Interviewer: The target is an HTH arsR-type domain-containing protein: MPSPAPDIEIAALGPAEIRSAAEVFKGLGHDGRLAALAFLADGEKSVGDICDHLHLNQPATSQILAALRASRLVAFRRDGKNVLYQLAAPELADLIRIAGRLKF

The starting binder is: MSLKERFAAALSRAEDDGDEEIAAILAEAIYNLDNYYENNGNVSEETRELYRETLSAYAKALDAYEERVGSSSSSS

Predicted structure:
Amino acid sequence: MPSPAPDIEIAALGPAEIRSAAEVFKGLGHDGRLAALAFLADGEKSVGDICDHLHLNQPATSQILAALRASRLVAFRRDGKNVLYQLAAPELADLIRIAGRLKF
Amino acid sequence: MSLKERFAAALSRAEDDGDEEIAAILAEAIYNLDNYYENNGNVSEETRELYRETLSAYAKALDAYEERVGSSSSSS
Repeated sequence: MPSPAPDIEIAALGPAEIRSAAEVFKGLGHDGRLAALAFLADGEKSVGDICDHLHLNQPATSQILAALRASRLVAFRRDGKNVLYQLAAPELADLIRIAGRLKF
Repeated sequence: MSLKERFAAALSRAEDDGDEEIAAILAEAIYNLDNYYENNGNVSEETRELYRETLSAYAKALDAYEERVGSSSSSS
């Protein structure tokens, strides 16, 4: 089943929409950030889960997550002593999937 | 007031104000600080510098938060 996102006339995007899209792609333009976002595609993860998945230490993982927060690509919440992260929008998973399948 | 005490006070303030995103960031900062003390002497210099950079970034964000909420600075 194709993505539920509507067919959008890309040529009709206004300047604000173009700037918004550019900011999203700037946020995605990093291997560590993409790997973290891909891991989040199937649900919330703790910081510890993300550390383990990325094979990174805590401060490196925290820097990636800070960049994702600044780009507004993740949502996050406390759960006791843990902080749980998820994709800011489910459509981000589709963008990553498409980007990963492009052959250049 | 130690950096950990500053983070903890800010976390309590964010919880009281219902600022859940800020509370999550401050909780993560405390976790990084505790992790730093636990591991500082047993890691490479490269990793140790990364801890310092990360905590410095959290400390700068804390400074900005404290300024916004009106008691940011005064007692340090």

Designer: All structures and binding effects here are computed, not measured, and may be mistaken.

Interviewer: Is the binder stronger with leucine in place of Ala24, tyrosine in place of Glu28 and serine in place of Asn35?

Designer: No, it is predicted to be far weaker, with no reliable bound structure. Originally, Ala24 sits against the target's Phe76 and Val83, Asn35 meets its Gln58, and Glu28 forms a salt bridge with its Arg69 and a hydrogen bond with its Tyr85. Tyrosine removes the negative charge, and leucine may crowd alanine's space.

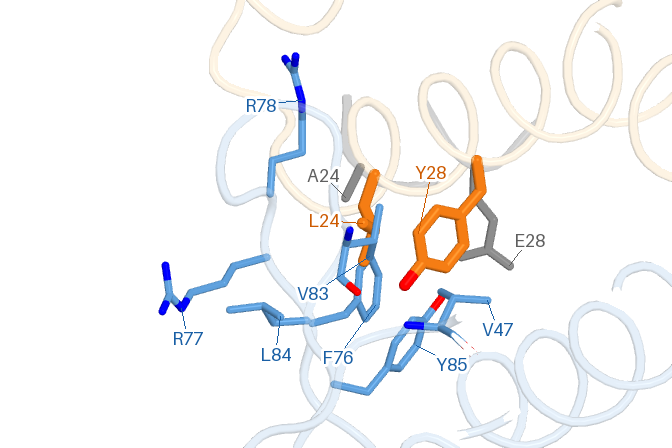
Tyrosine in place of Glu28 and leucine in place of Ala24, overlaid on the earlier pose, with old side chains gray, new ones orange and target residues, including Phe76 and Tyr85, blue. Throughout, dashed lines are the polar contacts of just the one model drawn; the text goes by what most predictions agree on, which may be fewer bonds.

Interviewer: How do glutamine in place of Leu11 and proline in place of Leu50 affect the thermodynamic favourability of binding?

Designer: It falls sharply in the prediction, and the binder's placement becomes uncertain. Leu11 only grazes target Arg78, while Leu50 rests against target Pro59. Proline lacks a backbone amide hydrogen, so it may disrupt the binder's third helix.

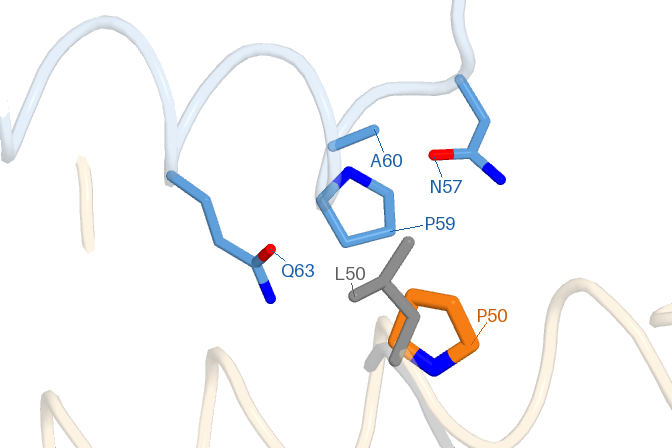
Proline in place of Leu50, near target Pro59, Ala60 and Gln63.

Interviewer: Should proline in place of Glu21 and histidine in place of Asn32 make binding worse than the current lead's?

Designer: Yes, worse binding is expected. In the binder's second helix, Glu21 lies against target Phe76, while Asn32 touches target Gln58 and hydrogen-bonds to target Ser62. Proline could strain the helix and histidine could fit poorly, but the new contacts are unresolved.

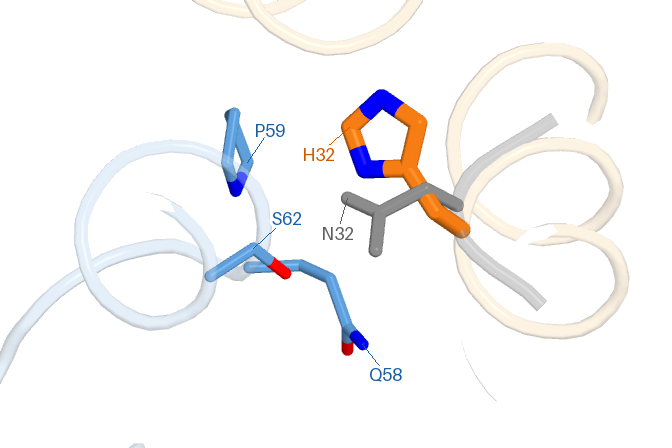
Histidine in place of Asn32, near target Gln58, Pro59 and Ser62.

Interviewer: Say what tyrosine in place of Ala24, alanine in place of Glu28 and leucine in place of Asn32 do to the interaction.

Designer: They loosen it greatly in the model, leaving no dependable pose. Alanine and leucine cannot supply the old polar bonds to target Arg69, Tyr85 and Ser62, and tyrosine may be too large beside target Phe76.

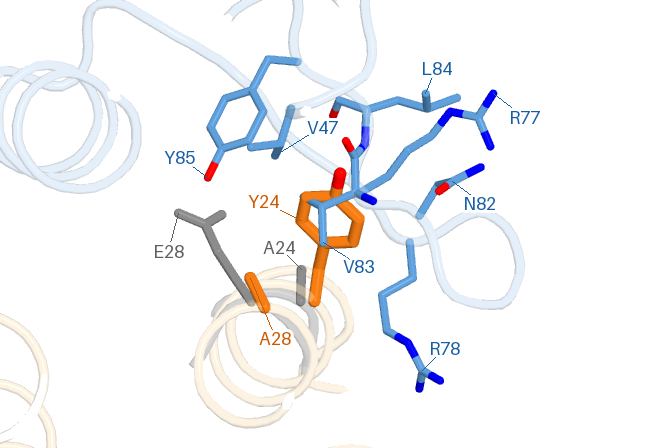
Tyrosine in place of Ala24 and alanine in place of Glu28, overlaid on the earlier pose near target Val83 and Tyr85.

Interviewer: Are arginine in place of Glu28 and valine in place of Leu50 harmful or helpful to the complex?

Designer: Very harmful, by prediction. No clear arrangement emerges, but arginine would put a positive charge beside target Arg69, turning attraction into repulsion. Valine also has less reach toward target Pro59.

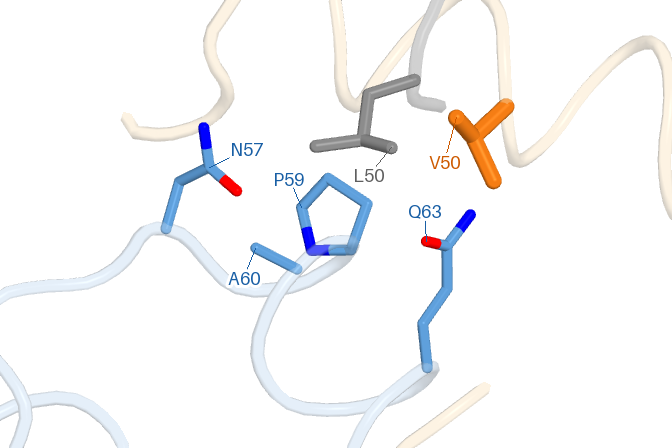
Valine in place of Leu50, overlaid on the earlier pose near target Pro59, Ala60 and Gln63.

Interviewer: Is the variant with valine in place of Ala24 and histidine in place of Asn32 a stronger binder?

Designer: No, it is predicted to be weaker, and its docking is uncertain. Branched valine may fit less easily than alanine against target Phe76 and Val83, or histidine may disturb the hydrogen bond to target Ser62.

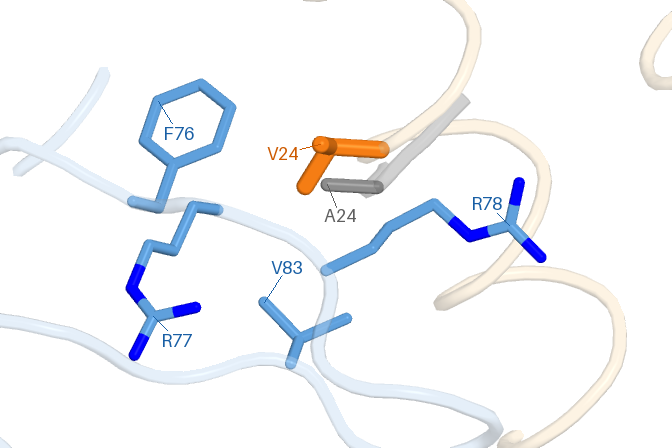
Valine in place of Ala24, near target Phe76, Arg78 and Val83.

Interviewer: What happens to the favourability of binding with glutamate in place of Ser12, serine in place of Ala23 and alanine in place of Leu33?

Designer: It is essentially unaffected in the model. Binder positions 12 and 33 make no lasting target contact before or after, and position 23 just brushes target Arg78 either way, which probably explains the tolerance. The starting design remains the current lead.

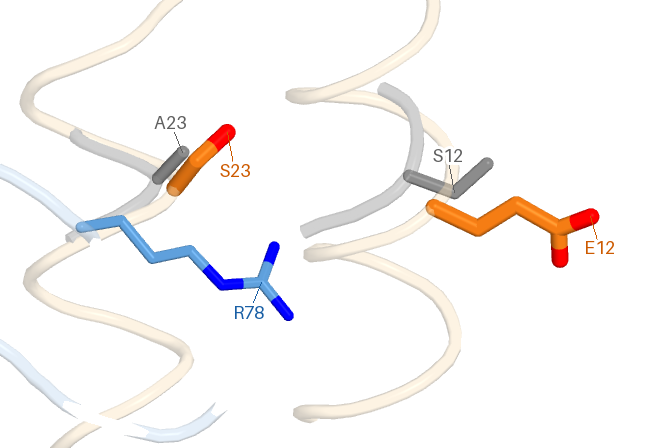
Serine in place of Ala23 and glutamate in place of Ser12, with target Arg78.

Interviewer: Take leucine in place of Glu21, alanine in place of Ile25, aspartate in place of Asn32 and glutamate in place of Leu50. Should that bind worse than the current lead?

Designer: Yes, the prediction is far worse, without a trustworthy pose. Ile25 lies against target Arg69 and Phe76, and alanine would cover less of them. Glutamate would bring charge to the nonpolar ring of target Pro59. The other substitutions also alter interface residues and may contribute.

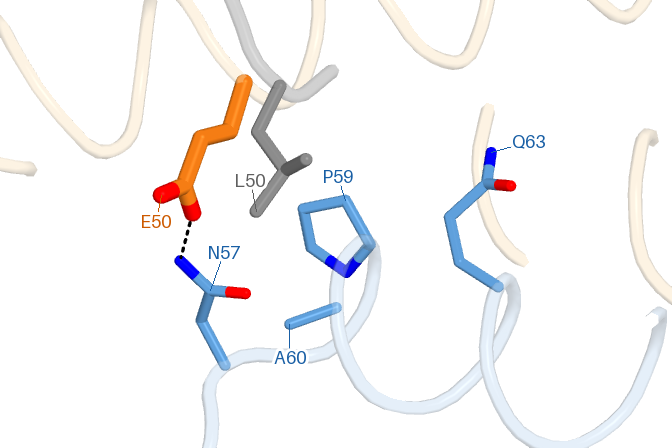
Glutamate in place of Leu50, near target Pro59, Ala60 and Gln63.

Interviewer: What do valine in place of Ile25 and arginine in place of Glu28 do to the interaction?

Designer: They are predicted to loosen it severely. The new geometry is unclear, but charge reversal beside target Arg69 is again a plausible cause, and valine offers target Phe76 less surface than isoleucine does.

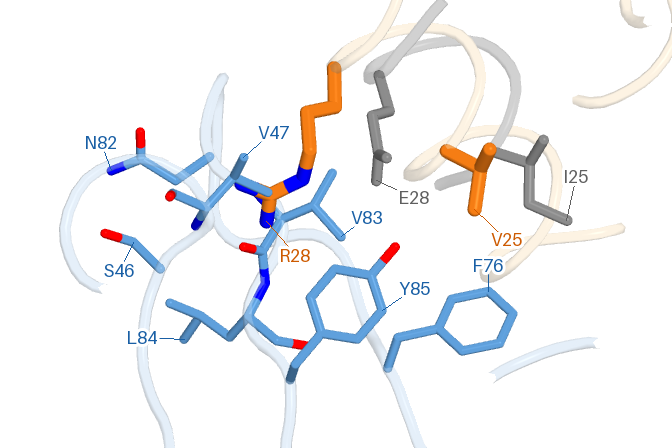
Arginine in place of Glu28 and valine in place of Ile25, overlaid on the earlier pose near target Val47, Phe76 and Tyr85.

Interviewer: Is it harmful or helpful to put histidine in place of Asp17, leucine in place of Tyr31, valine in place of Asn32 and serine in place of Asn42?

Designer: Helpful, the model says, and this becomes the current lead. Val32 keeps the contact with target Gln58 but gives up the hydrogen bond to target Ser62. Where Tyr31 leans on that glutamine, Leu31 only skims it and target Lys81. Binder positions 17 and 42 stay off the interface.

Elsewhere, binder Glu15 and Glu28 gain close contact with target Arg78 and Tyr85, respectively. The binder may seat better overall, though no single substitution can take the credit.

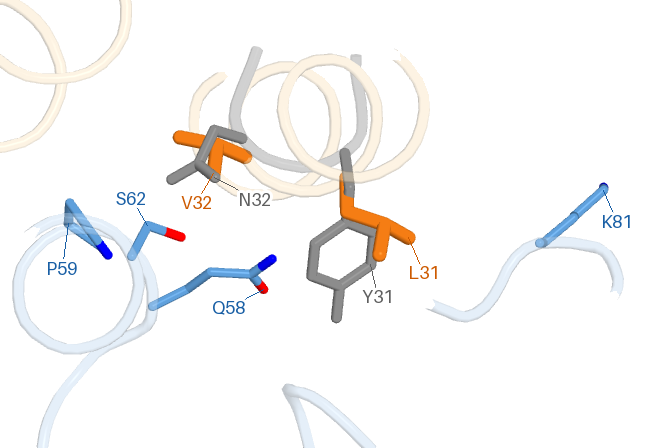
Valine in place of Asn32 and leucine in place of Tyr31, near target Gln58, Ser62 and Lys81.

Interviewer: Is the binder stronger with aspartate in place of Val32 and valine in place of Leu50?

Designer: No, its computed binding is weaker. Asp32 gains hydrogen bonds to target Gln58 and Ser62, and the binder's Leu31 backbone bonds to that glutamine too. However, Val50 keeps target Pro59 and Ala60 while losing target Gln63, and binder Glu15 fits less closely against target Arg78. The new bonds may not repay those losses and the cost of stripping water from aspartate.

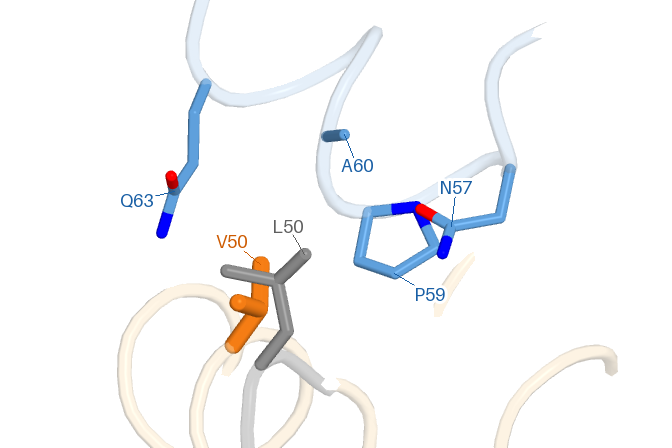
Valine in place of Leu50, near target Pro59, Ala60 and Gln63.

Interviewer: How does binding favourability respond to tyrosine in place of both Glu21 and Ala23, serine in place of Thr47 and valine in place of Tyr51?

Designer: It drops steeply in the prediction, with no convincing complex. In the current lead, Glu21 meets target Phe76 and Tyr51 meets target Pro59, while Ala23 and Thr47 are peripheral. Losing the aromatic ring against that proline may matter, as may the added bulk on the second helix.

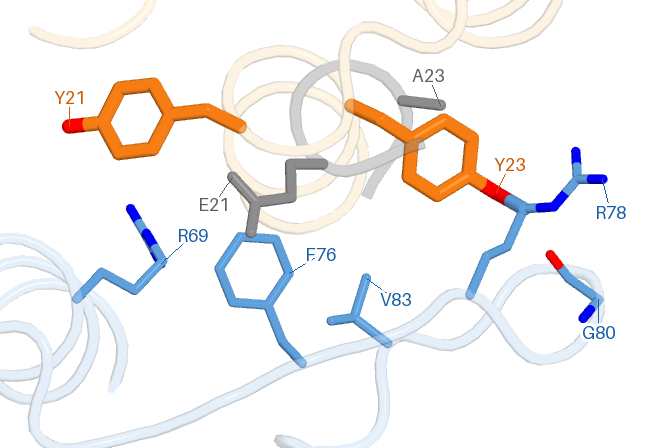
Tyrosine in place of both Ala23 and Glu21, near target Arg69, Phe76 and Arg78.

Interviewer: Should we expect worse binding with phenylalanine in place of Glu28 and asparagine in place of Thr54?

Designer: Yes, far worse by prediction, and the binder cannot be placed reliably. In the current lead, Glu28 bonds to target Ser62, Tyr85 and Arg69, a polar network that phenylalanine cannot reproduce. Thr54 touches target Pro59 and hydrogen-bonds to target Gln63, a fit asparagine may not match.

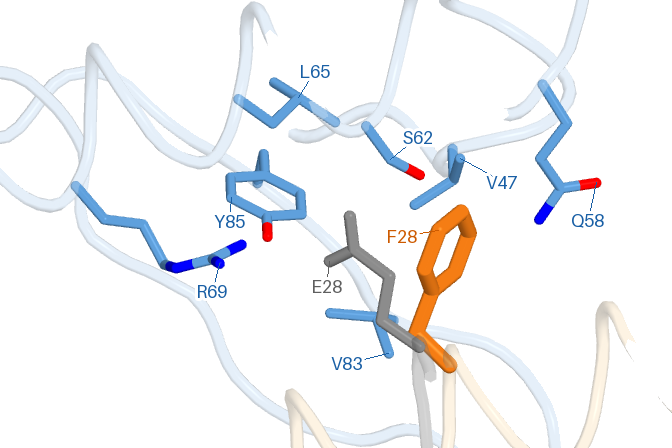
Phenylalanine in place of Glu28, overlaid on the earlier pose near target Ser62, Arg69 and Tyr85.

Interviewer: Say what aspartate in place of Glu15 and methionine in place of Leu31 do to the interaction.

Designer: They tighten it in the model, and both carry forward. Asp15, on the first helix, keeps the salt bridge to target Arg78 with less surface contact. Met31 reaches target Val47, whereas leucine only brushes target Gln58 and Lys81. That nonpolar contact may help, but the trial does not separate the substitutions.

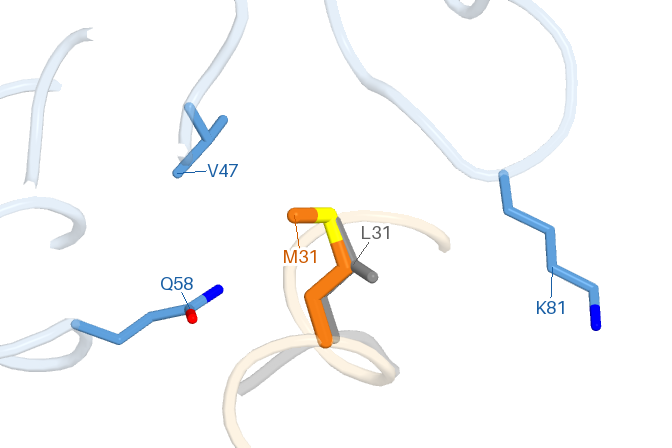
Methionine in place of Leu31, near target Val47, Gln58 and Lys81.

Interviewer: Are serine in place of Asn35 and phenylalanine in place of the binder's Tyr58 harmful or helpful?

Designer: They are predicted to help, and both join the current lead. Ser35 retains contact with target Gln58. Tyr58 only grazes target Ser62 and Arg69, while Phe58 settles against that serine, perhaps because it lacks the hydroxyl. Binder Ala24 also gains contact with target Arg77. Ser35 appears in the first trial too, suggesting that the loss there comes from its companions.

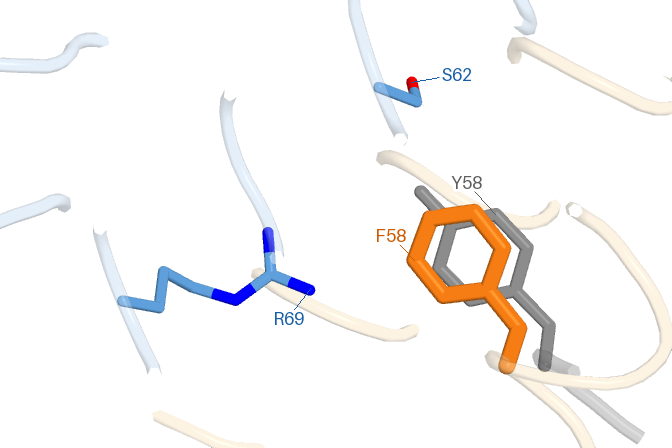
Phenylalanine in place of Tyr58, near target Ser62 and Arg69.

Interviewer: Do glutamate in place of Ala8, glycine in place of Ala10 and leucine in place of Met31 make a stronger binder?

Designer: Yes, stronger in the prediction, so this is now the current lead. The contacts do not explain why. Binder positions 8 and 10 have no steady partner before or after, and Leu31 trades methionine's firm contact with target Val47 for light touches on it and on target Gln58, Lys81 and Val83. Methionine therefore seems dispensable.

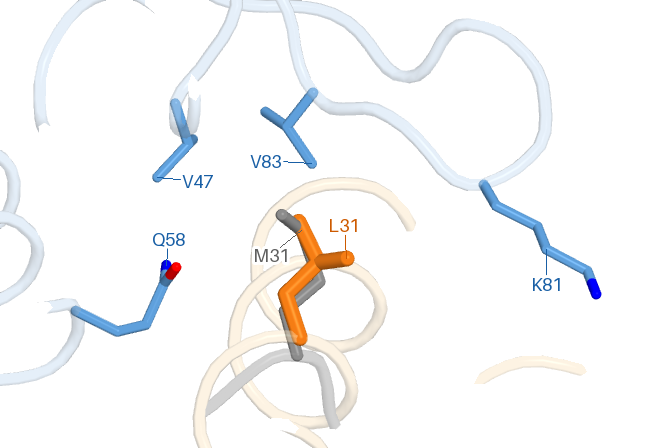
Leucine in place of Met31, near target Val47, Gln58, Lys81 and Val83.

Interviewer: How is the favourability of binding affected by glycine in place of Glu21 and leucine in place of Phe58?

Designer: It goes down in the model. Gly21 nearly loses contact with target Phe76, as does Leu58 with target Ser62. Both smaller residues probably leave the surface less well covered, and glycine may also loosen the helix.

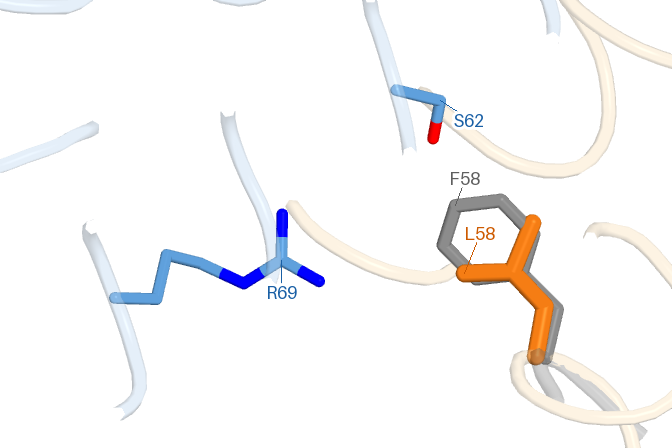
Leucine in place of Phe58, near target Ser62 and Arg69.

Interviewer: Should the variant with glutamine in place of Glu28 and valine in place of Leu50 bind worse than the current lead?

Designer: Yes, it is expected to bind far worse. Gln28 preserves the contacts with target Val47, Ser62 and Tyr85, but the salt bridge to target Arg69 becomes a hydrogen bond. Val50 again loses target Gln63. The same valine accompanies a smaller decline when paired with Asp32, which suggests that the missing charge matters, although neither substitution is tested alone.

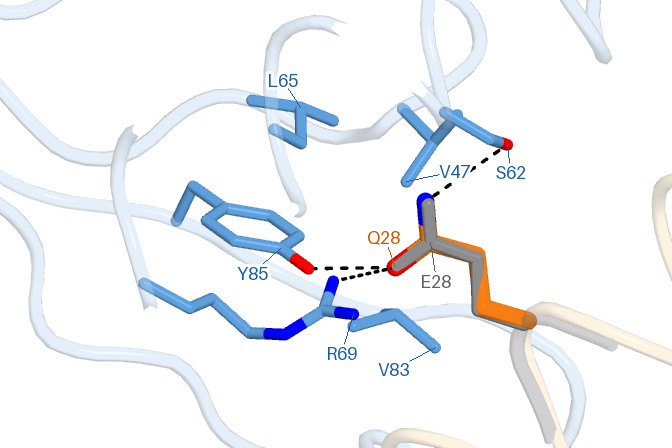
Glutamine in place of Glu28, near target Ser62, Arg69 and Tyr85.

Interviewer: Which design is best overall?

Designer: The current lead, which is predicted to bind far better than the start. It differs by carrying Glu8, Gly10, Asp15, His17, Leu31, Val32, Ser35, Ser42 and Phe58.

Its sequence is: MSLKERFEAGLSRADDHGDEEIAAILAEAILVLDSYYENNGSVSEETRELYRETLSAFAKALDAYEERVGSSSSSS

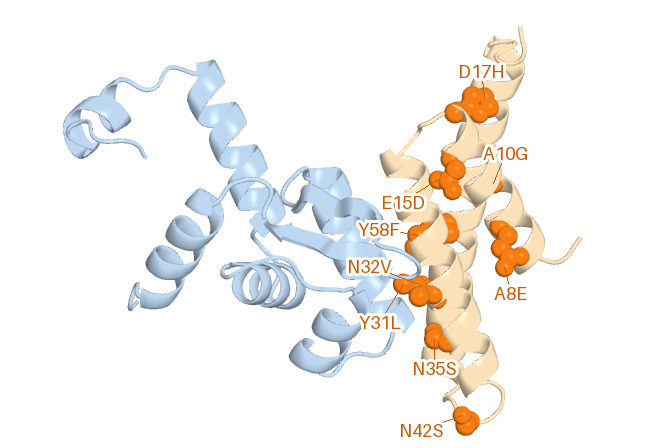
The whole final complex, with the target pale blue, the binder pale orange and side chains that differ from the start as orange spheres.

Interviewer: What does this target want from a binder?

Designer: The predictions favor glutamate at binder position 28, pairing with target Arg69 and hydrogen-bonding to target Ser62 and Tyr85, plus an acidic residue at 15 for target Arg78. Along the target's strand from Phe76 to Arg78, they favor the binder's small Ala24 and Ala27, with the longer Glu21 and Ile25 covering the aromatic ring.

Against the target's helix from Gln58 to Gln63, they favor compact Val32 and Ser35, nonpolar Leu50, aromatic Tyr51 and Phe58, and Thr54 for its hydrogen bonds. Binder position 31 accommodates leucine or methionine.

They disfavor removing or reversing the charge at binder position 28, enlarging 24, shrinking 25, putting histidine or aspartate at 32, shortening or charging Leu50, and placing proline in the contacting helices. Because every trial combines substitutions, each of these preferences remains an inference.